# Fitting a minibinder to an isochorismatase-like domain

The surface this binder covered was a mostly helical patch of an isochorismatase-like domain-containing protein from Pentapetalae, where hydrophobic side chains lay among charged ones beside an exposed loop. The binder had 67 residues in three helices.

Target sequence: MPLSQNTKAPENAINHRSTSTRQHETTAALPPTQSSAESATTMCQFSLPEYLRRFAFTRMSSYKKFETRKRNPDPNTAVLLVIDMENYFYSMARPILPSLNATIDLCRRASVPVIFTRHCHKSPADYGMLYEWWDGDLIMDGTPESQLIPELDRKGDDSVLEKNTYSAFRGTNLEEKLVNMGVKEVIVTGVMTNLCCETTARDAFVRGFRVFFSTDATATSSLELHEASLKNMAYGFAYLVDSERLREAFSKS

Starting binder: MKTYTAEEKAEILEILFEMAMERVSPDTPDWETFSIAMDVAEEYLGNGFSSDELEINYLLLELLREA

This is the structural model for those sequences.
């Protein structure tokens, strides 16, 4: 979880992240800027504005092209999961906060239950593989980083589920809670699209829940990771939804 | 919602990049780069992003990381 605003440049990792060690950091996505011999007089003839347009065209995509199945959630059997909207993730979460808060409000108006998750660690006994995978960069309970983002539309009596791994089902009572509530459908929102959100969505699917995966109320560290998750979710696990689709689904007419 | 052609997205991206480059430096940490991208996008596009605008914001972030 190296992109939190709490990780103010831990030493060496941040300034040497994946951005500059691969070919995509330079104009490499365009004609090879440094073709052989540096004698490649054909490279980089573009003005800065023209370069930016070419950059956009080579990387631009629409995740709506991944939607292969359309379905609206049923407000009588759905639950909204708001995954890990904690201060640790603020930088990547900020762009989706308005959409997510609007979704939360919509769900409350439609009497769709809302469950928030909070990812935190309390001792080495609960680290699992996350300690090794993230080089000890964990969200520790009791820290400001482990608190839900203040701008998140959480009420004081809203349900908050603590978890310590990617799936909100693993090691928690979530499945039992959902069954007891009569829930058949799970709407996944929050962060990170490709980690906690994706893992929870896959886990819900294999447990027999119908899954709806938000396209505009999930976020992660890059468009590439976000779209990879949306592609996989749409293929085998979930109906993609955006805020507009949810608004339509939860109108009483 | 607001949708844009590919050419419009590129034009918006150019404007946002110019705005953001006034605020970033070689020492800007990644979390601050996220914030700058969101700040300029919100200033230019307004509050509450469509799917196309979220995409533009991601692309701006990618450009800033490479700059």
């Amino acid at each position: 979880m190296p992109l939190s605003q709490n990780t103010k440049a831990p030493e060496n990792a941040i300034n040497h992240r994946s951005t500059s060690t691969r070919q995509h950091e330079t104009t490499a996505a365009l004609p090879p800027t440094q073709s052989s011999a540096e004698s490649a007089t054909t490279m980089c003839q573009f003005s800065l504005p023209e370069y930016l347009r070419r950059f956009a065209f080579t990387r631009m995509s629409s995740y709506k092209k991944f939607e292969t199945r359309k379905r609206n959630p049923d407000p009588n059997t759905a639950v909204l999961l708001v995954i890990d909207m904690e201060n640790y993730f603020y930088s990547m979460a900020r762009p989706i906060l308005p959409s997510l808060n609007a979704t939360i409000d919509l769900c409350r108006r439609a009497s769709v239950p809302v469950i928030f998750t909070r990812h935190c660690h309390k001792s080495p006994a609960d680290y699992g593989m996350l300690y090794e995978w993230w080089d000890g960069d964990l969200i520790m309970d009791g820290t400001p980083e482990s608190q839900l983002i203040p701008e998140l539309d959480r009420k004081g009596d809203d349900s908050v589920l603590e978890k310590n791994t990617y799936s909100a089902f693993r090691g928690t009572n979530l499945e039992e809670k959902l069954v007891n509530m009569g829930v058949k459908e799970v709407i996944v929102t929050g962060v990170m699209t490709n980690l906690c959100c994706e893992t929870t969505a896959r886990d819900a699917f294999v447990r027999g829940f119908r899954v709806f995966f938000s396209t505009d109320a999930t976020a992660t560290s890059s468009l590439e990771l976000h779209e990879a998750s949306l592609k996989n979710m749409a293929y085998g696990f979930a109906y993609l939804v955006d805020s507009e689709r949810l608004r339509e689904a939860f109108s009483k007419s | 919602m607001k949708t844009y052609t590919a050419e419009e997205k590129a034009e918006i991206l150019e404007i946002l990049f110019e705005m953001a480059m006034e605020r970033v430096s070689p020492d800007t940490p990644d979390w601050e780069t996220f914030s700058i991208a969101m700040d300029v996008a919100e200033e230019y596009l307004g509050n509450g992003f469509s799917s196309d605008e979220l995409e533009i914001n991601y692309l701006l972030l990618e450009l800033l990381r490479e700059a």

Every structure here, and every gain or loss in binding, was a computational estimate rather than a measurement. Each candidate was compared with its parent, the best design so far. Mutations are always in the binder, and target residues are marked as such.

## Helices 1 and 3 around target M60

Predicted affinity after L13N and L59Y turned out far lower. Binder L13 had rested on target A56, and L59 against target R59, M60 and L223. The candidate could not be placed reliably, perhaps because a polar amide and a bulky ring both disturbed this hydrophobic packing.

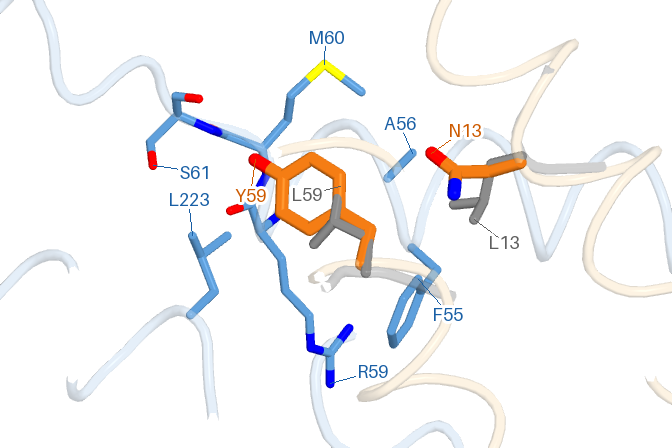
L59Y and L13N laid onto the parent's pose near target A56, M60 and L223, with old side chains gray, new ones orange and target residues blue. Dashes in these pictures mark polar contacts in a single prediction; the discussion ignores those that don't recur across predictions.

K9A, M38S, E55R and L61W against the parent: stronger predicted binding. Binder E55 had sat close to the like-charged target E227, whereas R55 formed a salt bridge with it and a hydrogen bond to target Y63, though it neared the positive target K64. W61 reached target M92 and P95, where leucine had only grazed target S221. A9 still touched target M60, and S38 kept target R94 but let go of target P95.

The charge reversal and larger ring were plausible contributors, but the pose also shifted and no mutation was tested alone. All four were carried forward.

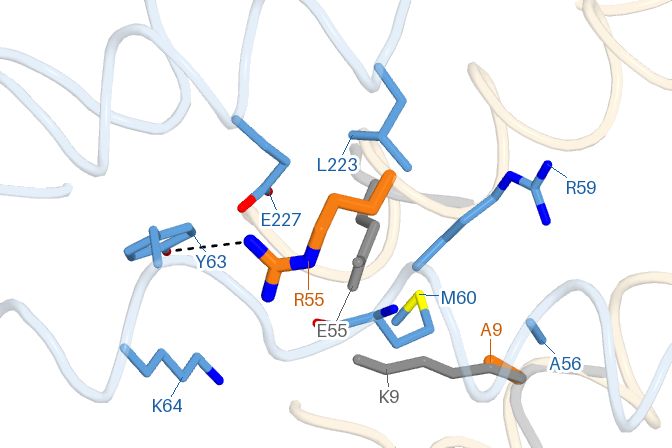
E55R and K9A with target M60, Y63, K64 and E227.

The candidate with D30W, S35D, S38D and R55E was computed to be severely detrimental. Binder D30 had made no steady contact, but S35 had hydrogen-bonded to target R94 and S38 had leaned on it. Although aspartates might seem to suit that arginine, no dependable pose emerged. Reversing R55 presumably cost the bridge to target E227.

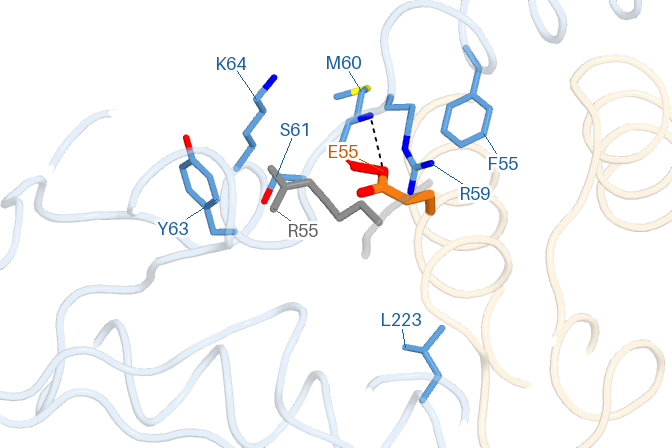
R55E with target M60, S61, Y63 and K64.

Versus the parent, the A6E, E14F, S50E and L59R candidate was predicted to be much the weaker binder. Binder A6 had touched target F57, E14 had lain against target P49 and L52, and S50 had skimmed target D216. Its placement was uncertain, but one likely problem was swapping a well-packed leucine for a positive charge beside target R59.

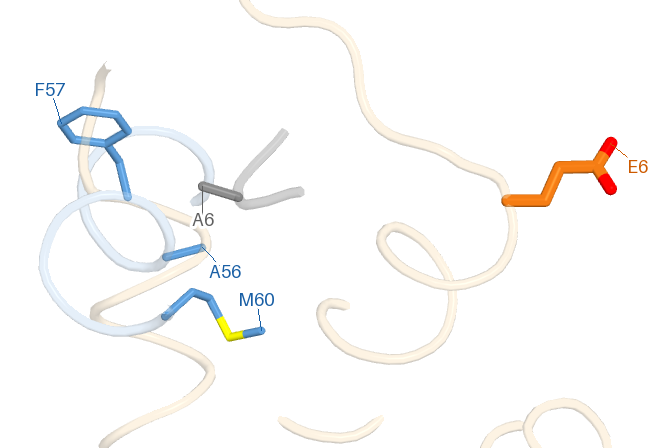
A6E laid onto the parent's pose beside target A56, F57 and M60.

## Helix 3 along the target loop at T220

With E7Q, S35E, R55M and Y58S, modelled affinity came out far lower, and the complex was unresolved. Binder Y58 had hydrogen-bonded to the backbone of target T220 while covering target S222, L223 and H226, probably too much for serine to replace. Methionine could not reproduce the R55 salt bridge, and the contacts of E7 with target R53 and S35 with target R94 were also at stake.

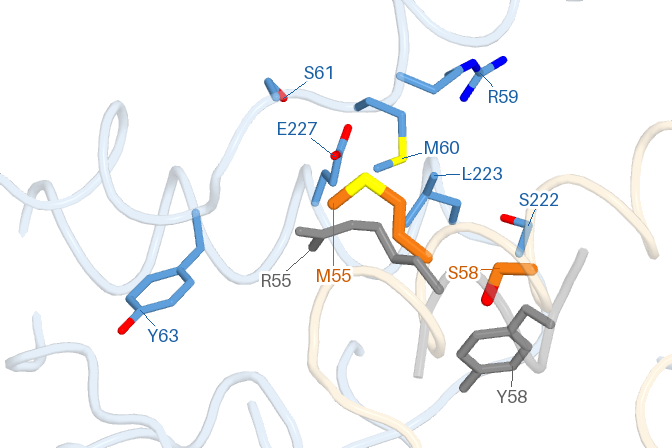
R55M and Y58S with target Y63, S222, L223 and E227.

Set against the parent, A6L, Y58A, E62Y and L63K gave much weaker predicted binding, with no trustworthy pose. Besides removing the Y58 ring and adding bulk by target F57, they took away the acid that paired with target R59. They also put a charge where binder L63 had met the hydrophobic target L52 and F55. Any of these could have hurt.

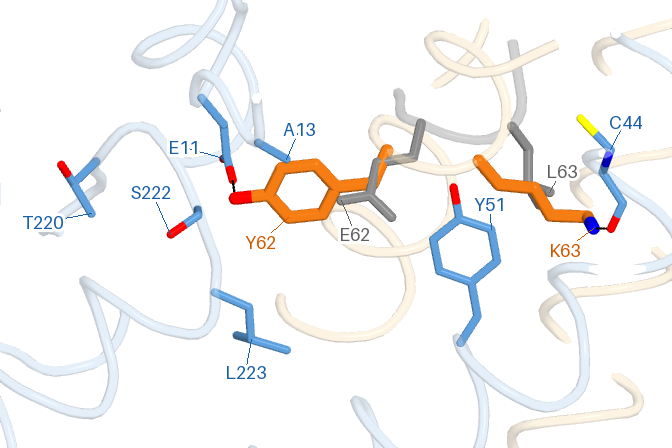
E62Y and L63K with target Y51, T220, S222 and L223.

## Helix 2 and the length of helix 3

For F34M and E66M, the computed verdict was beneficial. Binder F34 had touched only target S91, while the flexible M34 reached target M92 too. M66 settled against target Y51, which glutamate had merely brushed. The added nonpolar contact may have outweighed the loss of binder S51's hydrogen bond to target T215 and W61's contact with target P95. Both mutations joined the parent.

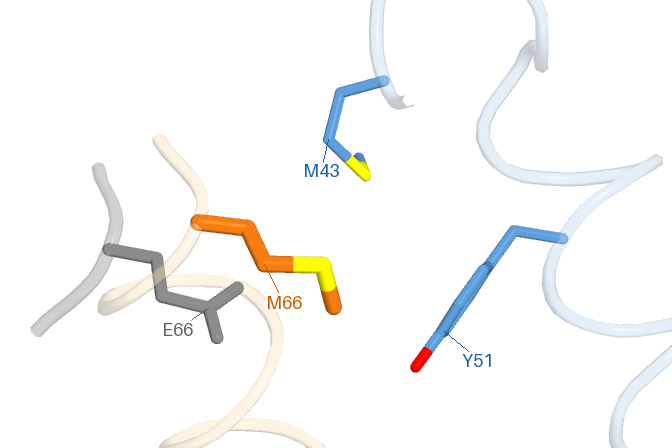
E66M with target M43 and Y51.

Compared with this new parent, D52T, R55Q, L59V and E62K were expected to make a far weaker binder. In a shifted pose, T52 gained contact with target F57 and K62 bridged to target E224. However, Q55 lacked the bridge to target E227, and the shorter V59 lost leucine's packing against target F55 and L223. The new contacts apparently did not compensate.

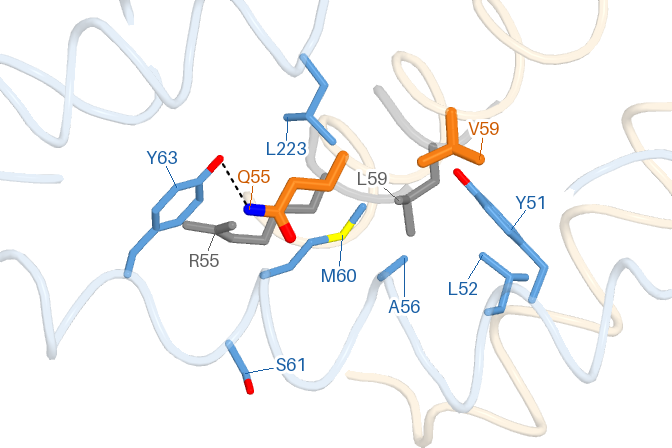
R55Q and L59V with target M60, S61, Y63 and L223.

## The flanks at target L52 and R94

Computed affinity following A10Y, W31Q, I56Q and L63V fell sharply. Binder A10 had contacted target L52, W31 target I14, and L63 target Y51, while I56 had no regular partner. Tyrosine may have been too large for alanine's space, but without a credible pose that remained a guess.

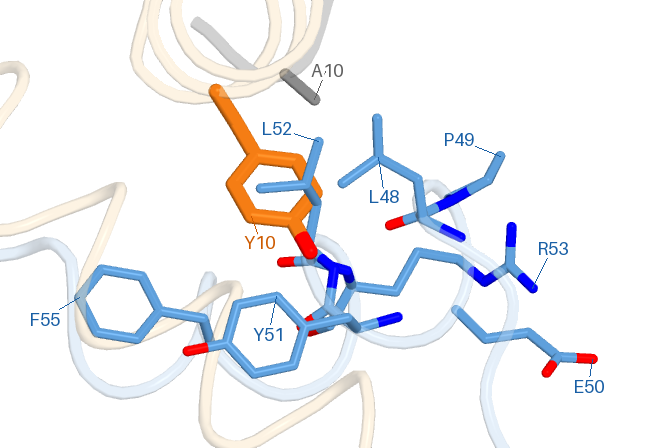
A10Y laid onto the parent's pose near target P49, L52 and R53.

E32V, E42R, F49W and D52A versus the parent: weaker in the prediction. Positions 32 and 52 had no steady contact before or after, and W49 sat on target P95 as phenylalanine had. The likeliest cause was R42, which turned a salt bridge with target R94 into a meeting of like charges. Binder S35 and S38 lost that arginine too, despite some new packing elsewhere.

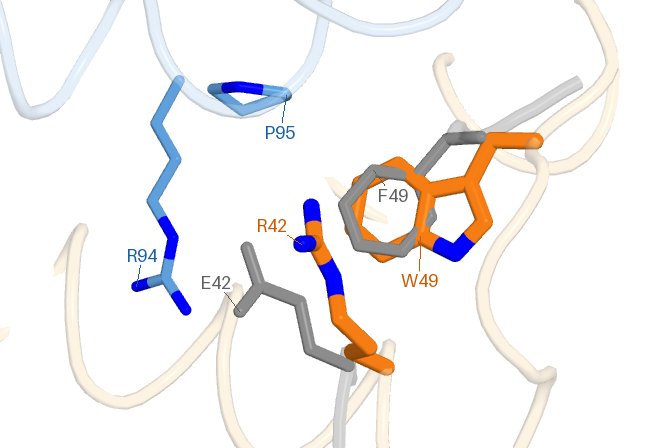
F49W and E42R with target R94 and P95.

The combination of A10G, E14K, S38K and Y58K was predicted to be highly detrimental and yielded no convincing complex. Binder E14 had lacked a stable partner, but lysines replaced both the serine touching the positive target R94 and the tyrosine bonded to target T220. Glycine may also have loosened helix 1 where it met target L52.

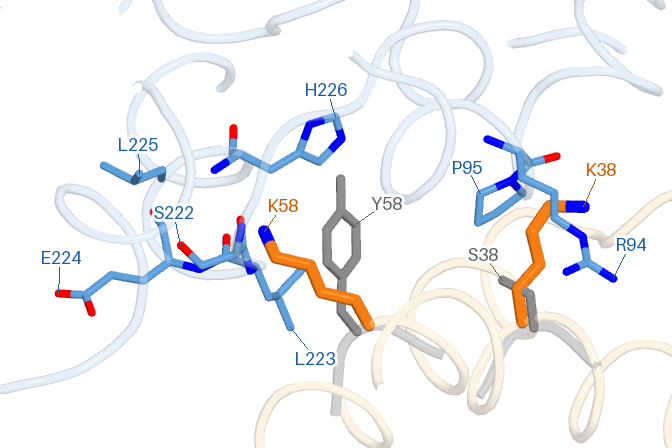
Y58K and S38K laid onto the parent's pose near target R94, S222, L223 and H226.

Next to the parent, the M19R, P29S, W31S and F49L candidate was modelled as the stronger binder. S31 traded tryptophan's contact with target I14 for a hydrogen bond to target S91, a natural partner for a small hydroxyl. L49 left target P95 and only grazed target S99, while positions 19 and 29 remained without steady contacts. The pose shifted and binder S35 lost its hydrogen bond to target R94, so the contacts explained the gain only partly. All four mutations were kept.

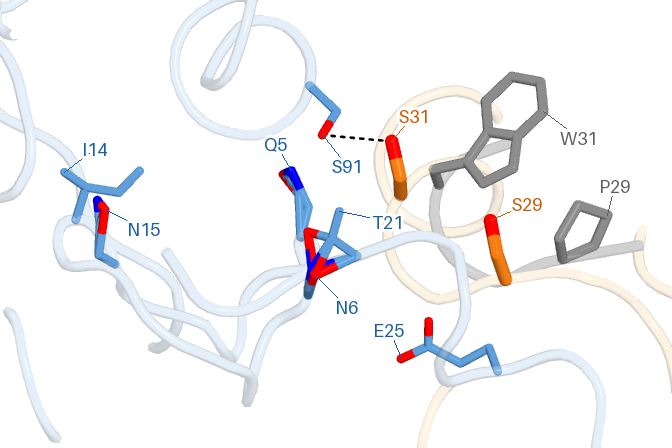
W31S and P29S with target I14, N15 and S91.

## Salt bridges and packing from target R53 to E227

Expected affinity after E11D, R55W, W61Y and E62L was far lower. Binder E11, R55 and E62 had bridged to target R53, E227 and R59 respectively, and W61 had covered target M92 and S221. The pose was too uncertain to interpret, but removing the charges at 55 and 62 was a plausible cause.

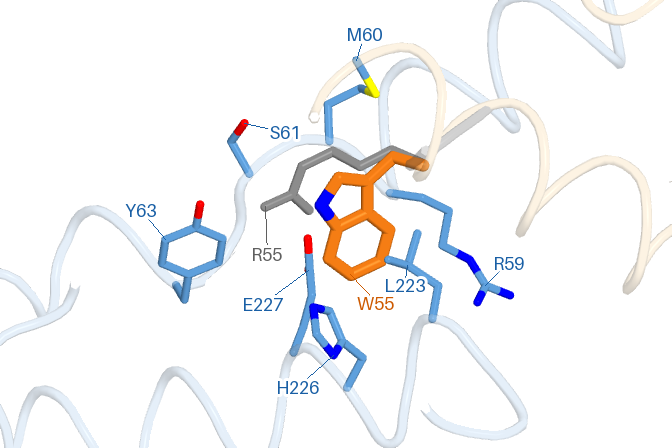
R55W laid onto the parent's pose near target M60, L223 and E227.

M21A and R55G, weighed against the parent, gave much weaker modelled binding. Position 21 had no lasting target contact either way, which pointed to glycine's loss of the bridge to target E227 and the packing against target M60. Glycine may also have destabilized helix 3. As the pose moved, binder E62 left target F55 and R65 lost its hydrogen bond to the backbone of target S221.

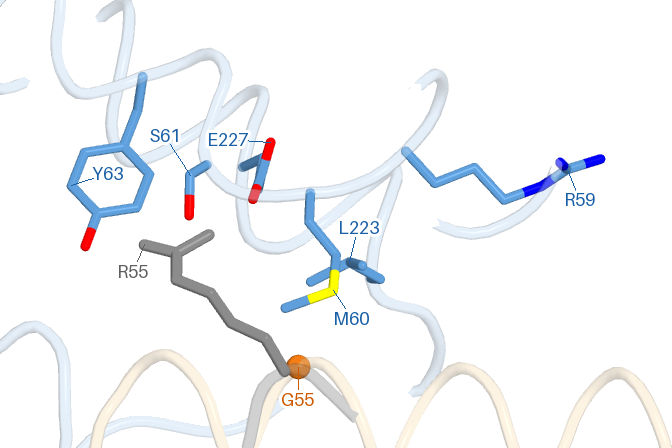
R55G with target M60, L223 and E227.

The computed verdict on A9V, A10I, P26V and L54M was strongly detrimental. Local changes were modest: V9 brushed target M60, I10 kept target L52 and R53, V26 stayed out of contact, and M54 held target P95 and I96 but lost target D216. Bulkier branched residues may have displaced helix 1, since the pose shifted and binder A6 left target F57. The contacts did not fully account for so large a drop.

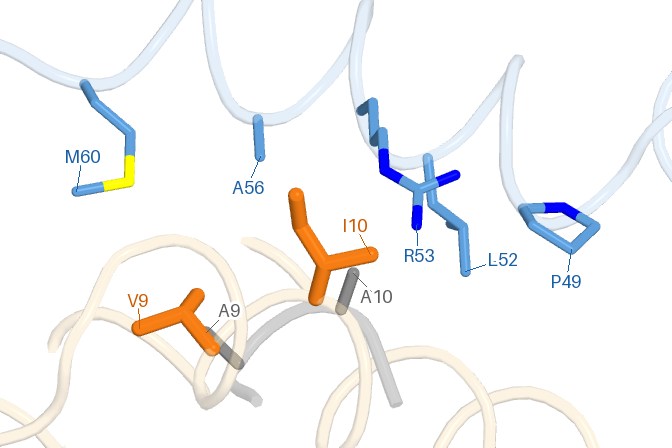
A10I and A9V with target L52, R53, A56 and M60.

Relative to the parent, E11I with E62K was predicted to bind far more weakly. The glutamates had paired with target R53 and R59 respectively, and neither replacement found a steady partner. In the altered pose, binder W61 lost target M92 and R65 lost its bond to target S221, suggesting that the salt bridges had helped position the binder.

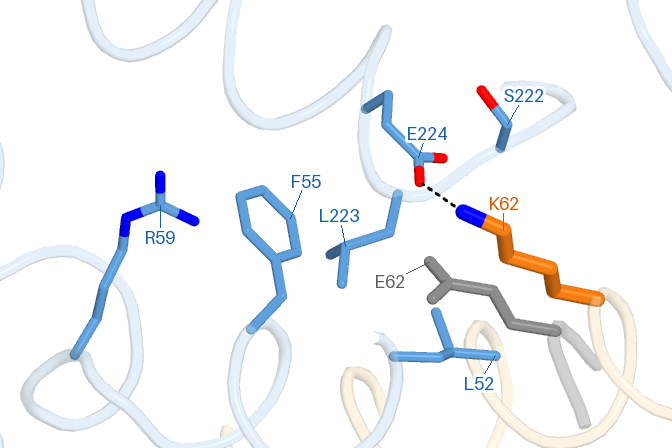
E62K with target F55, R59 and E224.

## The edges near target F57 and S91

Following A6E and S38E, predicted affinity dropped steeply, and no clear pose was found. Small side chains had fitted against target F57 and R94 respectively, so glutamate may have been too long or too charged. With both changed together, the blame could not be divided.

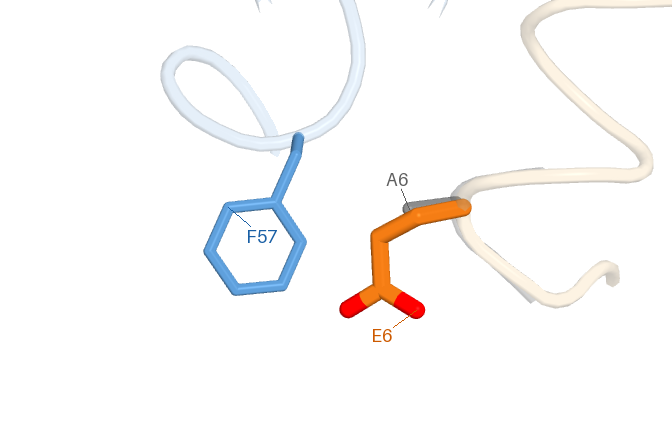
A6E laid onto the parent's pose beside target F57.

A6M, P26E, M34D and R65N against the parent: much weaker computed binding. M6 kept target F57 and added target M60, while position 26 still had no steady partner. D34 exchanged packing against target M92 for a bridge to target R17, and N65 lost arginine's bond to the backbone of target S221. The pose shift also parted binder A10 from target L52 and broke S31's bond to target S91. These losses probably outweighed the gains.

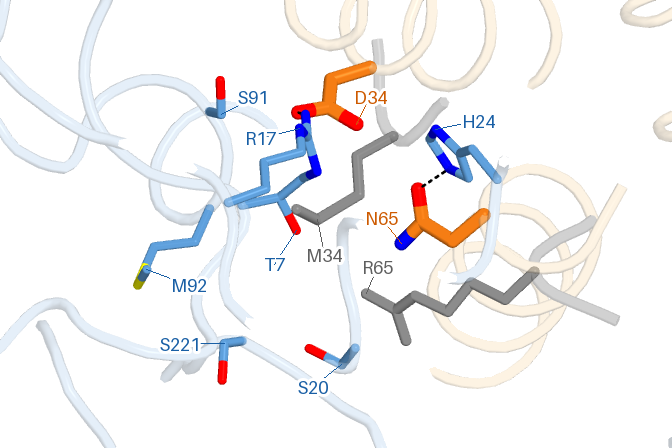
R65N and M34D with target R17, S91, M92 and S221.

## The whole interface

The best design was the candidate that added M19R, P29S, W31S and F49L to the retained K9A, M38S, E55R, L61W, F34M and E66M. It was predicted to bind far better than the start, with a confidently modelled interface.

Final binder: MKTYTAEEAAEILEILFERAMERVSPDTSDSETMSIASDVAEEYLGNGLSSDELRINYLLWELLRMA

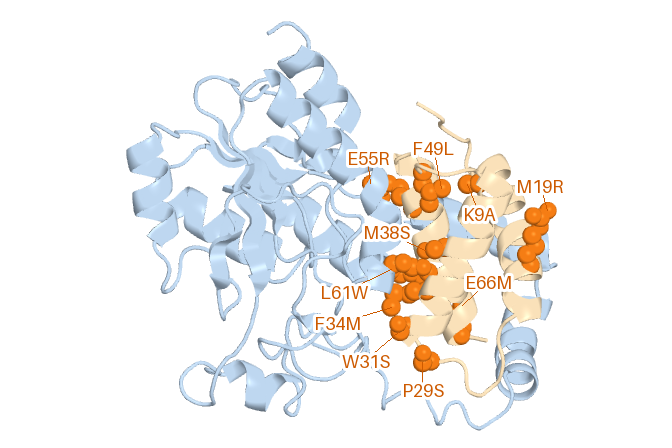
The whole final complex, with the target pale blue, the binder pale orange and side chains that differ from the start as orange spheres.

Because mutations always came in groups, the preferences of individual positions were inferences. The predictions favored helix 3 as the main contact, with arginine at 55 facing target E227, tyrosine at 58 and arginine at 65 bonding to the target loop's backbone, and glutamate at 62 facing target R59. Leucines at 54, 59 and 63 and tryptophan at 61 supplied the hydrophobic packing.

On the flanks, they favored alanines at 6 and 10, serines at 31 and 38, methionine at 34, an acid at 11 for target R53, and acids at 39 and 42 for target R94. They disfavored candidates that enlarged those small residues, replaced binder Y58 or L59, or put positive charges beside the target's arginines, and a new salt bridge elsewhere did not rescue those that gave up established contacts.